Antibody Fv designs against a YlxR domain-containing protein

The target was a YlxR domain-containing protein from Campylobacterota.

Target sequence: MAKIINKPTRMCVVCRERSNQLSLLRLQCREGVLESHCGVGRSFYLCFNCIEHKKTPGLLARQCKSNALEMLKNRLKEIVVNDG

Starting Fv, numbered sequentially along each chain: VH: QVQLLESGGKLVKPGGSLRLSCAASGFTIDDYGMIWIRQAPGKGLEWISYIYGYIDAAIYADSLMGRFTISRDNAKNSLYLQMNSLRTEDTAVYYCARKEFELSDDGNFRVFIAHWGQGTLVTVSS VL: DIVMTQSPLSLPVTPGEPASISCRSSQSVEASRGYKHLEWYLQKPGQSPQLLIYLASERASGVPDRFSGSGSGTDFTLKISRVEAEDAGVYYCMQSFQPPLTFGGGTKVEIK

Here is the predicted structure of the unmutated complex.
């Protein structure tokens, strides 16, 4: 039995639901750019359902302190395809 | 009224390719997450692919091994499943379905998959 | 992957009698505010699946109140208070908590 089989509970920033970290997409903002979390720095999370929520781009804009909504959406798509 | 109609299922030889279509009416297809689910004869339901409505990103069941591609054409209001390198175990009825997701500011959270097409049969046989 | 296990596999029922179907997930499908990402479907002979219950306990539009869902965490139940002939078919549970979306193996309800 591995002691790492249970990840901590984290909150989706859109719906505010807490879920196991493995069930969430883990993200960060770096210099206004949305990125997959790379191991260092503050992260935030999206659940499966909220990835496609219409309010999510505005929340990402606030989270990243960016007005580039279309770029944020494109970055989210790339992250979802890679991290999935 | 919401309708989904799959088409394109037919007999195909192993190793062949086939594109399934799902025509949507009563709603704008790119506003919703869309799903392909299949059912082999006499067997249960198997999810195979999902395309996010908002960001148009696609995810797949690992069992497909990269052989299938989900896509959507907003001008035709249609969902597609491109199937390549078909195998006999891909024989199934293929359903498209629409995910409904609602999150209000006051915390009402609803998610469900209520709208399914009637299915299209793909037979992979020599 | 979250494995969904249904029981029983087959359930013969006399019309008017209650029926109960169990679904167990290999890990929790419940979020902190009690949202349980568990759905129930009925596939009648020759038809596509139809949604009965979502979020474990919410009846879909048009579903009779004889259908009810309950459960939490990893253990969920669908109950039919008085089975009617039109309820025959295969019942599936499904989790929508995380990809891959996974179904239970099905429970065939037969009217005796």
């Amino acid at each position: 039995m591995a002691k790492i089989i249970n990840k901590p509970t984290r909150m989706c920033v859109v719906c505010r639901e807490r879920s196991n970290q493995l069930s969430l997409l883990r993200l960060q903002c770096r210099e206004g750019v949305l990125e997959s979390h790379c191991g260092v720095g503050r992260s935030f999370y999206l659940c499966f359902n909220c990835i496609e929520h219409k309010k999510t781009p505005g929340l990402l804009a606030r989270q990243c302190k960016s007005n580039a909504l279309e770029m944020l959406k494109n970055r989210l798509k790339e992250i979802v395809v890679n991290d999935g | 009224q919401v309708q989904l109609l799959e088409s394109g299922g037919k007999l195909v030889k192993p190793g062949g390719s086939l594109r399934l279509s799902c025509a949507a009416s009563g709603f704008t297809i790119d506003d919703y997450g869309m799903i392909w689910i299949r059912q082999a004869p006499g067997k249960g339901l198997e999810w195979i692919s999902y395309i996010y409505g908002y960001i148009d990103a696609a995810i797949y069941a690992d069992s497909l091994m990269g052989r299938f591609t989900i896509s959507r054409d907003n001008a035709k209001n249609s969902l597609y499943l491109q199937m390549n390198s078909l195998r006999t175990e891909d024989t199934a009825v293929y359903y498209c379905a629409r995910k409904e997701f609602e999150l209000s500011d006051d915390g009402n959270f609803r998610v469900f998959i209520a709208h399914w097409g009637q299915g299209t049969l793909v037979t992979v046989s020599s | 992957d979250i494995v969904m296990t249904q029981s029983p596999l087959s359930l013969p029922v006399t019309p008017g009698e209650p029926a109960s179907i169990s679904c167990r997930s290999s890990q929790s499908v419940e979020a902190s505010r009690g949202y349980k990402h568990l759905e129930w479907y009925l596939q009648k002979p020759g038809q596509s699946p139809q949604l009965l219950i979502y979020l474990a306990s919410e009846r879909a539009s048009g579903v009779p109140d004889r259908f009810s869902g309950s459960g939490s965490g990893t253990d969920f139940t669908l109950k039919i208070s008085r089975v009617e002939a039109e309820d025959a078919g295969v019942y599936y549970c499904m989790q929508s908590f995380q990809p891959p979306l996974t179904f239970g193996g099905g429970t065939k309800v037969e009217i005796k």

All structures and outcomes here are computer predictions, and none was confirmed by experiment.

The first design combined heavy p.Tyr52Phe + p.Phe101Ser, and predicted affinity held about level. In CDR-H2, Phe52 kept the tyrosine's contacts with target Phe48, Ile51, Glu52 and Val80, suggesting that the ring mattered more than its hydroxyl. In CDR-H3, Ser101 traded packing against target Asn49, Cys50 and His53 for a hydrogen bond to the Asn49 backbone. Gains and losses may have cancelled, and the starting Fv remained the current lead.

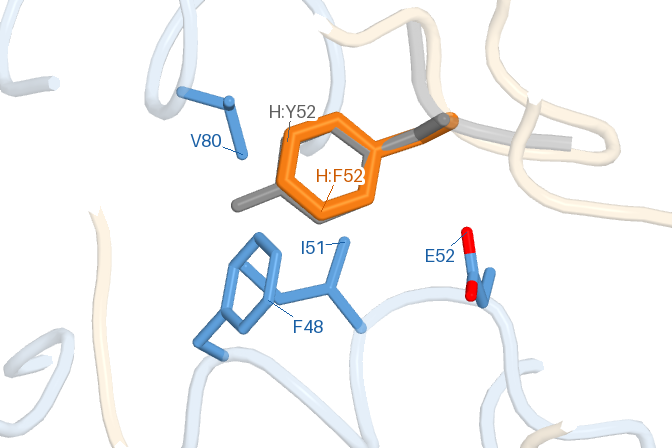
Heavy p.Tyr52Phe beside target Phe48, Ile51, Glu52 and Val80, with the old side chain gray, the new one orange and the target blue. Each close-up shows one of several predicted models, with close polar atoms joined by dashes; the discussion ignores those that don't recur across predictions.

With heavy p.Leu103Trp + light p.Ser32Ala, predicted affinity fell sharply. Heavy Leu103 had rested against target Val14, Cys15 and His53, while light Ser32, in CDR-L1, had hydrogen-bonded to the backbone of target Arg18. Tryptophan may have been too bulky, and alanine lacks a hydroxyl, but no reliable pose emerged to test either idea.

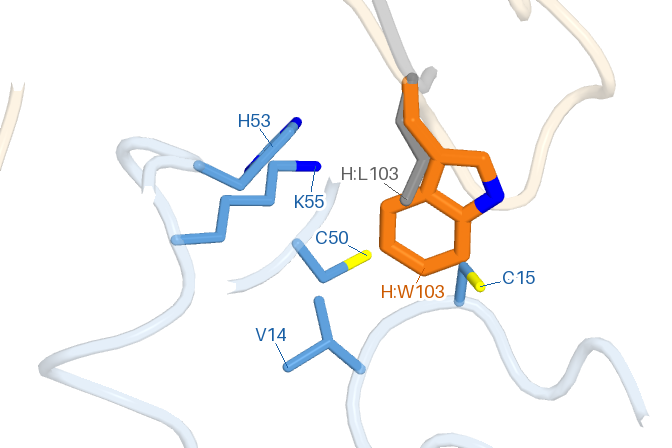
Heavy p.Leu103Trp near target Val14, Cys15 and His53.

The modelled interface deteriorated with heavy p.Tyr54Asp + p.Phe101Leu + p.Gly107Asp. The mutations removed the heavy Tyr54 ring from target Glu52, took the aromatic ring from heavy position 101 and put a charge at heavy 107, which had made no consistent contact. The complex could not be placed with confidence, so the cause stayed unresolved.

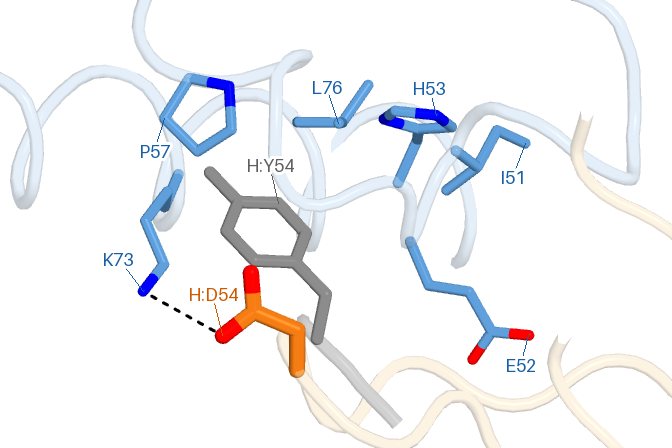
Heavy p.Tyr54Asp near target Glu52 and Lys73.

Heavy p.Tyr54Asp + p.Asp56Gly came next, and predicted affinity rose. Heavy Asp54 gave up the tyrosine's contact with target Glu52 and formed a salt bridge with target Lys73, which heavy Ile55 now also touched. Heavy position 56 only grazed target Lys77 before and after. The charge pair was a plausible source of the gain, though glycine might also have eased the loop's shape. Both mutations entered the current lead.

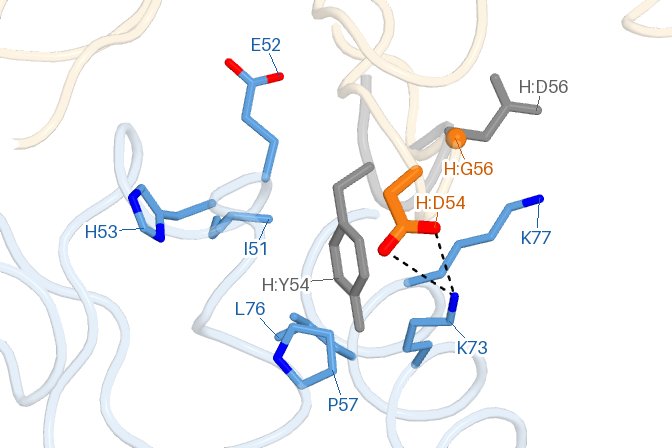
Heavy p.Tyr54Asp + p.Asp56Gly near target Glu52, Lys73 and Lys77.

Predicted affinity fell steeply with heavy p.Gly33Phe + p.Tyr52Leu + p.Phe109Trp. The backbone of heavy Gly33, in CDR-H1, had hydrogen-bonded to target Glu52, perhaps leaving little room for a ring. Heavy position 52 lost its aromatic side chain, and heavy 109 grew larger beside target Cys15 and Glu17. Without a dependable pose, these possible costs could not be separated.

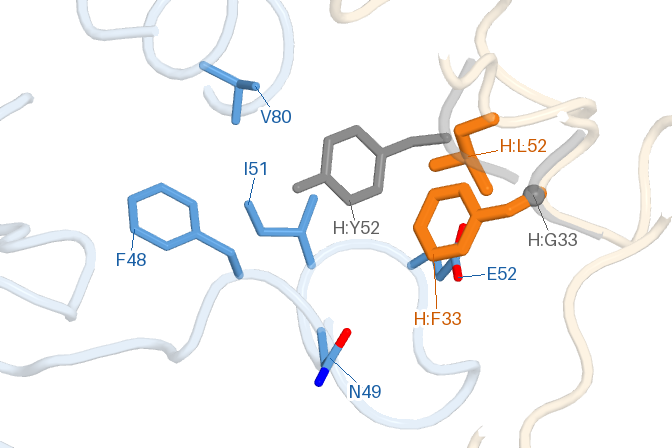
Heavy p.Tyr52Leu + p.Gly33Phe laid onto the earlier design's pose, near target Phe48, Ile51, Glu52 and Val80.

After heavy p.Tyr50Asn + p.Tyr52Gln + light p.Ala31Val, the modelled interface deteriorated badly. Heavy Tyr50 had hydrogen-bonded to target Glu52, heavy Tyr52 had covered target Ile51 and Val80, and light Ala31 had lain against target Glu17. The shorter amides probably offered less reach and less nonpolar surface, although the pose was too uncertain to show this or to clear the valine.

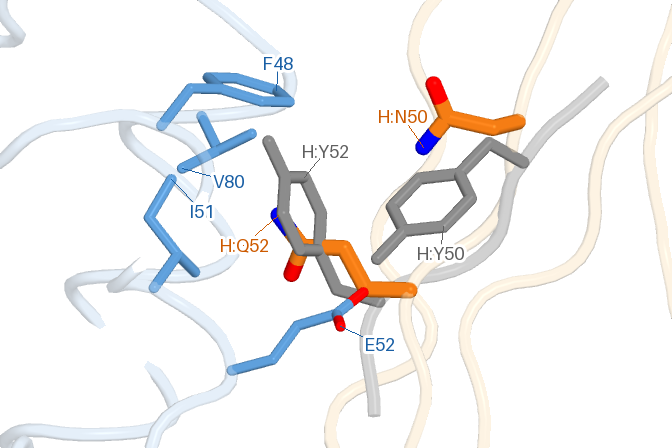
Heavy p.Tyr52Gln + p.Tyr50Asn near target Phe48, Ile51, Glu52 and Val80.

Heavy p.Gly53Ala was tested alone, and the modelled interface improved. Alanine kept the backbone hydrogen bond to target Glu52 and added a methyl group against the same residue. It probably filled a small gap, and may also have steadied CDR-H2, since alanine allows fewer backbone conformations than glycine. The mutation joined the current lead.

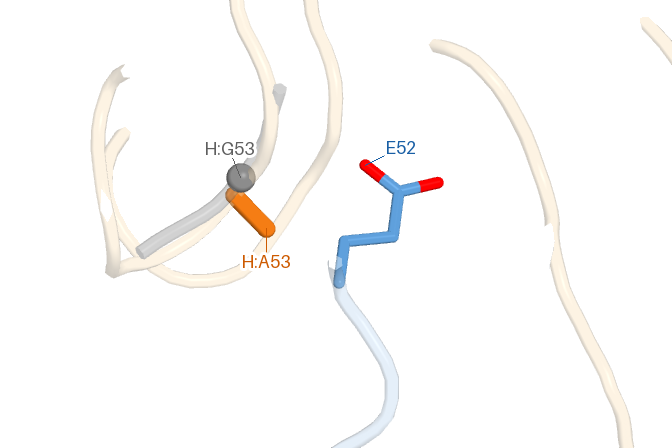
Heavy p.Gly53Ala beside target Glu52.

With heavy p.Phe109Ile + light p.His37Tyr + p.Ser96Ile, predicted affinity rose. Heavy Ile109 settled against target Cys15 and Glu17, whereas the phenylalanine had only brushed target Asn49 in the current lead. Light Tyr37 donated a hydrogen bond to target Glu17, where histidine had made no lasting contact. Light Ile96, in CDR-L3, lost a backbone hydrogen bond to target Asn49. Better engagement of Glu17 may have outweighed that loss, but no mutation could claim the gain alone. All three were carried forward.

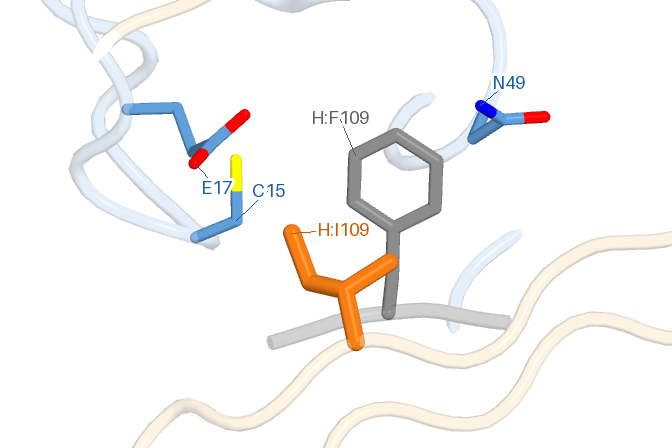
Heavy p.Phe109Ile near target Cys15, Glu17 and Asn49.

Heavy p.Ser104Thr + light p.Tyr37Ser + p.Pro99Met brought a large fall in predicted affinity. Light Ser37, much shorter than tyrosine, made no hydrogen bond to target Glu17. Light Met99 still met target Phe48, but lacked proline's ability to constrain CDR-L3. Heavy Thr104 lost a faint contact with target Lys55, and neighbouring heavy Asp105 lost its salt bridge to that lysine. Any of these changes might have contributed.

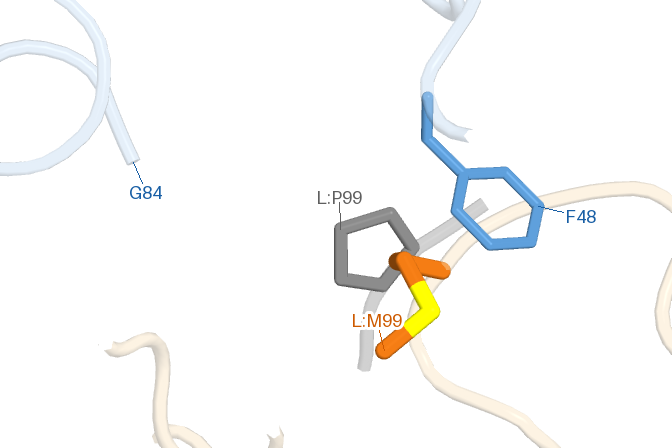
Light p.Pro99Met near target Phe48 and Gly84.

The modelled interface deteriorated markedly with heavy p.Ile109Gln + p.Val111Pro + light p.Ser32Trp. Heavy Gln109 left target Cys15 and Glu17 to hydrogen-bond with target His53, and heavy Pro111 pressed against target Asn49. Light Trp32 kept the backbone pairing with target Arg18 but lost the serine's side-chain hydrogen bond. Heavy Phe101 also left target Cys50 and His53, and heavy Leu103 left target Val14, suggesting that the new contacts came at the price of a displaced CDR-H3.

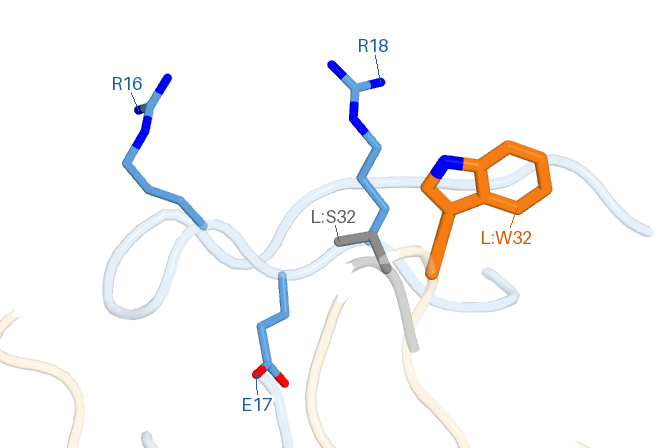
Light p.Ser32Trp near target Arg16, Glu17 and Arg18.

For heavy p.Tyr52Lys + light p.Tyr35Leu, predicted affinity fell a long way. Lysine might seem a good partner for target Glu52, but heavy Tyr52 had also covered nonpolar target Phe48, Ile51 and Val80, where a charge could be costly to bury. Light Tyr35 had leaned on target Glu17. No trustworthy pose showed which ring was missed more.

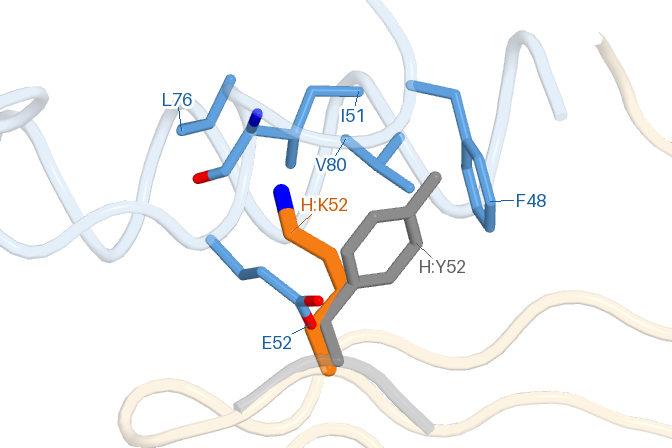
Heavy p.Tyr52Lys laid onto the earlier design's pose, near target Phe48, Ile51, Glu52 and Val80.

Light p.Pro99Ile, on its own, made the modelled interface deteriorate sharply. Isoleucine still touched target Phe48, yet light Phe97 and Gln98 lost their contacts with target Ser23, and light Tyr35 came away from target Glu17. Proline's value therefore seemed to lie in shaping CDR-L3 for its neighbours, which a hydrophobic side chain alone could not do.

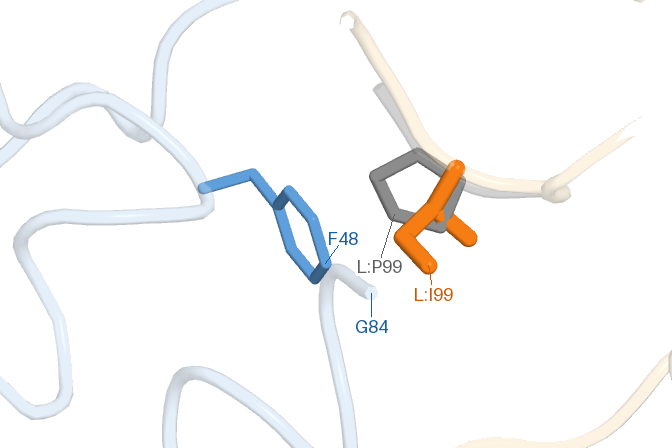
Light p.Pro99Ile near target Phe48 and Gly84.

Predicted affinity fell with light p.Tyr37Leu. Leucine had no hydroxyl to offer target Glu17 and merely skimmed target Asn49. The backbone of light Ser32 picked up a hydrogen bond to Glu17, apparently without making up the difference. This single mutation supported a real role for the tyrosine.

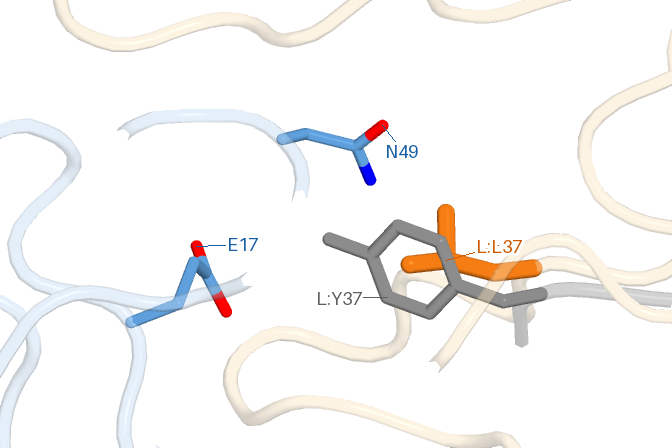
Light p.Tyr37Leu near target Glu17 and Asn49.

Heavy p.Phe101Tyr produced a steep fall in predicted affinity. The added hydroxyl hydrogen-bonded to target Glu52, but the ring left target Asn49, Cys50 and His53, and heavy Leu103 lost target Val14, Cys15 and His53. Serine had been tolerated here in the first design, so polarity alone was an unlikely cause. More probably, the longer side chain's reach toward Glu52 pulled CDR-H3 out of place.

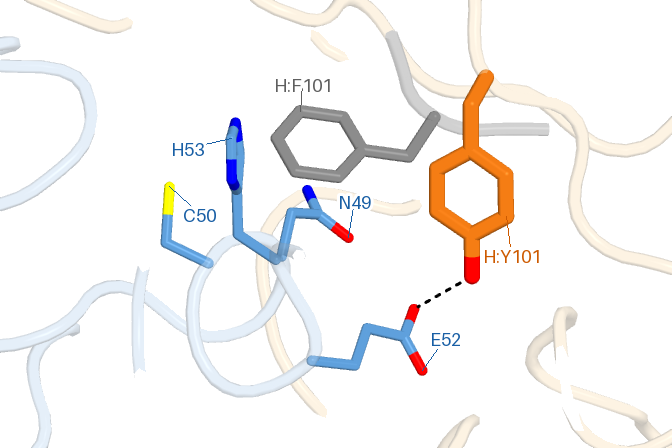
Heavy p.Phe101Tyr near target Asn49, Cys50, Glu52 and His53.

With heavy p.Asp54Tyr + p.Phe101Ser + light p.Pro99Ala, the modelled interface deteriorated greatly. Restoring heavy Tyr54 exchanged the salt bridge to target Lys73 for packing against target Glu52 and Lys54. Heavy Ser101 scarcely reached target His53. Light Ala99 stayed on target Phe48, but light Tyr35 left target Glu17, as it had with isoleucine at light 99. The lost bridge and proline were reasonable suspects, although the serine might have cost more in this setting than before.

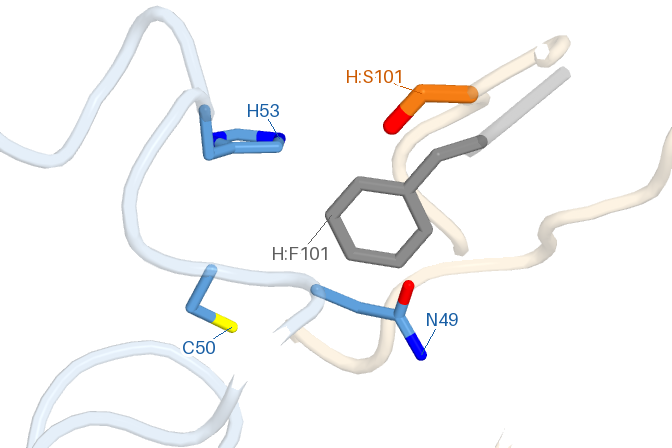
Heavy p.Phe101Ser near target Asn49, Cys50 and His53.

Light p.Tyr37Arg followed, and predicted affinity fell. Arginine replaced the hydrogen bond to target Glu17 with a salt bridge, but heavy Phe101 lost target Cys50 and heavy Leu103 lost target Val14 and Cys15. The long, charged side chain may have disturbed CDR-H3 by more than the charge pair could repay.

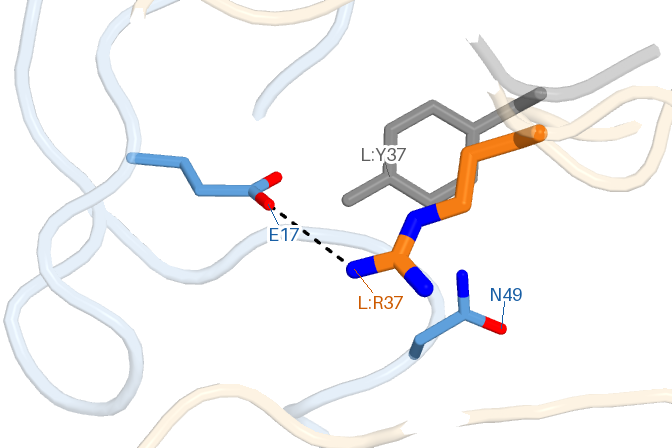
Light p.Tyr37Arg near target Glu17 and Asn49.

Under heavy p.Tyr52Asp, the modelled interface deteriorated severely. Aspartate gave up the ring's contacts with target Phe48, Ile51 and Val80 and set a negative charge close to target Glu52. Lost nonpolar packing and charge repulsion probably acted together.

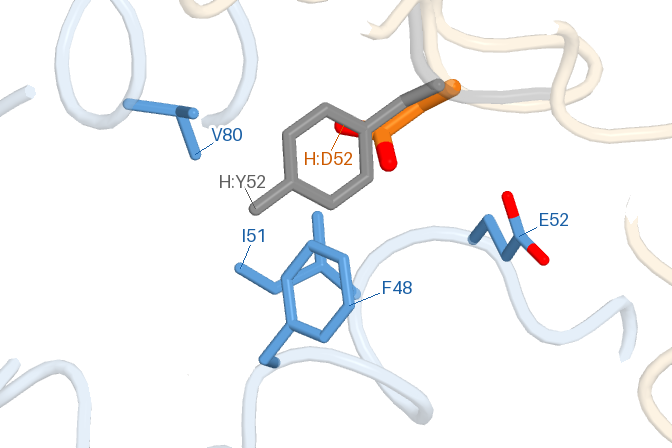
Heavy p.Tyr52Asp near target Phe48, Ile51, Glu52 and Val80.

Predicted affinity fell heavily with heavy p.Tyr52Leu + p.Phe101Tyr. Heavy Leu52 kept target Phe48, Ile51 and Glu52 but fell short of target Val80, which heavy Ile59 now touched. Heavy Tyr101 again turned to target Glu52, and heavy Leu103 again lost its contacts. Because Tyr101 alone had caused a large fall, the leucine's own effect remained unclear.

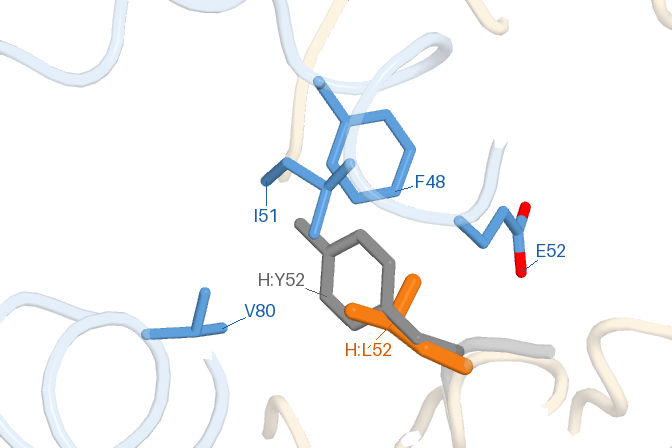
Heavy p.Tyr52Leu near target Phe48, Ile51, Glu52 and Val80.

The best design overall was the eighth, carrying heavy p.Gly53Ala + p.Tyr54Asp + p.Asp56Gly + p.Phe109Ile and light p.His37Tyr + p.Ser96Ile. Its predicted affinity rose far above that of the starting Fv, and its interface was modelled with confidence.

Final Fv: VH: QVQLLESGGKLVKPGGSLRLSCAASGFTIDDYGMIWIRQAPGKGLEWISYIYADIGAAIYADSLMGRFTISRDNAKNSLYLQMNSLRTEDTAVYYCARKEFELSDDGNIRVFIAHWGQGTLVTVSS VL: DIVMTQSPLSLPVTPGEPASISCRSSQSVEASRGYKYLEWYLQKPGQSPQLLIYLASERASGVPDRFSGSGSGTDFTLKISRVEAEDAGVYYCMQIFQPPLTFGGGTKVEIK

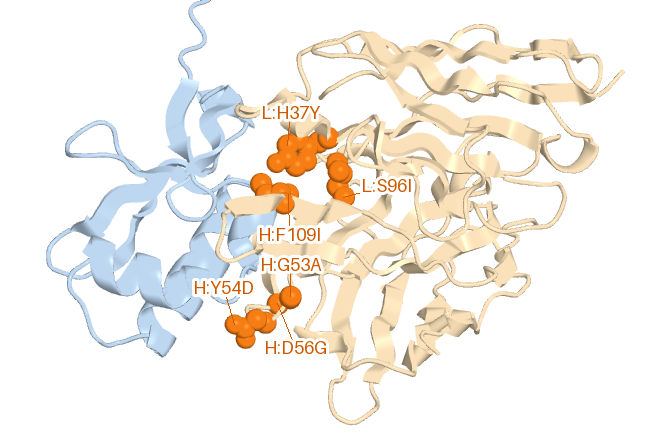
The whole final complex, with the target pale blue, the binder pale orange and side chains that differ from the start as orange spheres.

Taken together, the predictions favored an aromatic ring at heavy 52 over target Phe48, Ile51 and Val80, with heavy Ile55 and Ala57 extending the nonpolar cover along the helix bearing target Leu76 and Lys77. Target Glu52 was held by heavy Tyr50, Lys99 and Ala53, with alanine preferred to glycine. Acidic side chains at heavy 54 and 105 paired with target Lys73 and Lys55. In CDR-H3, the favored arrangement laid Phe101, Leu103 and Ile109 across target Val14, Cys15, Asn49, Cys50 and His53.

On the light chain, the predictions favored tyrosine at 37 as a hydrogen-bond donor to target Glu17, alongside Arg33 and Tyr35. They also favored keeping Ser32 against the target Arg18 backbone, though it was never changed alone, and proline at 99 beside target Phe48.

The clearest things to avoid were aspartate at heavy 52, tyrosine at heavy 101, isoleucine at light 99, and leucine or arginine at light 37. More generally, a new hydrogen bond or salt bridge did not raise predicted affinity when it came with the loss of heavy Leu103's packing against the target.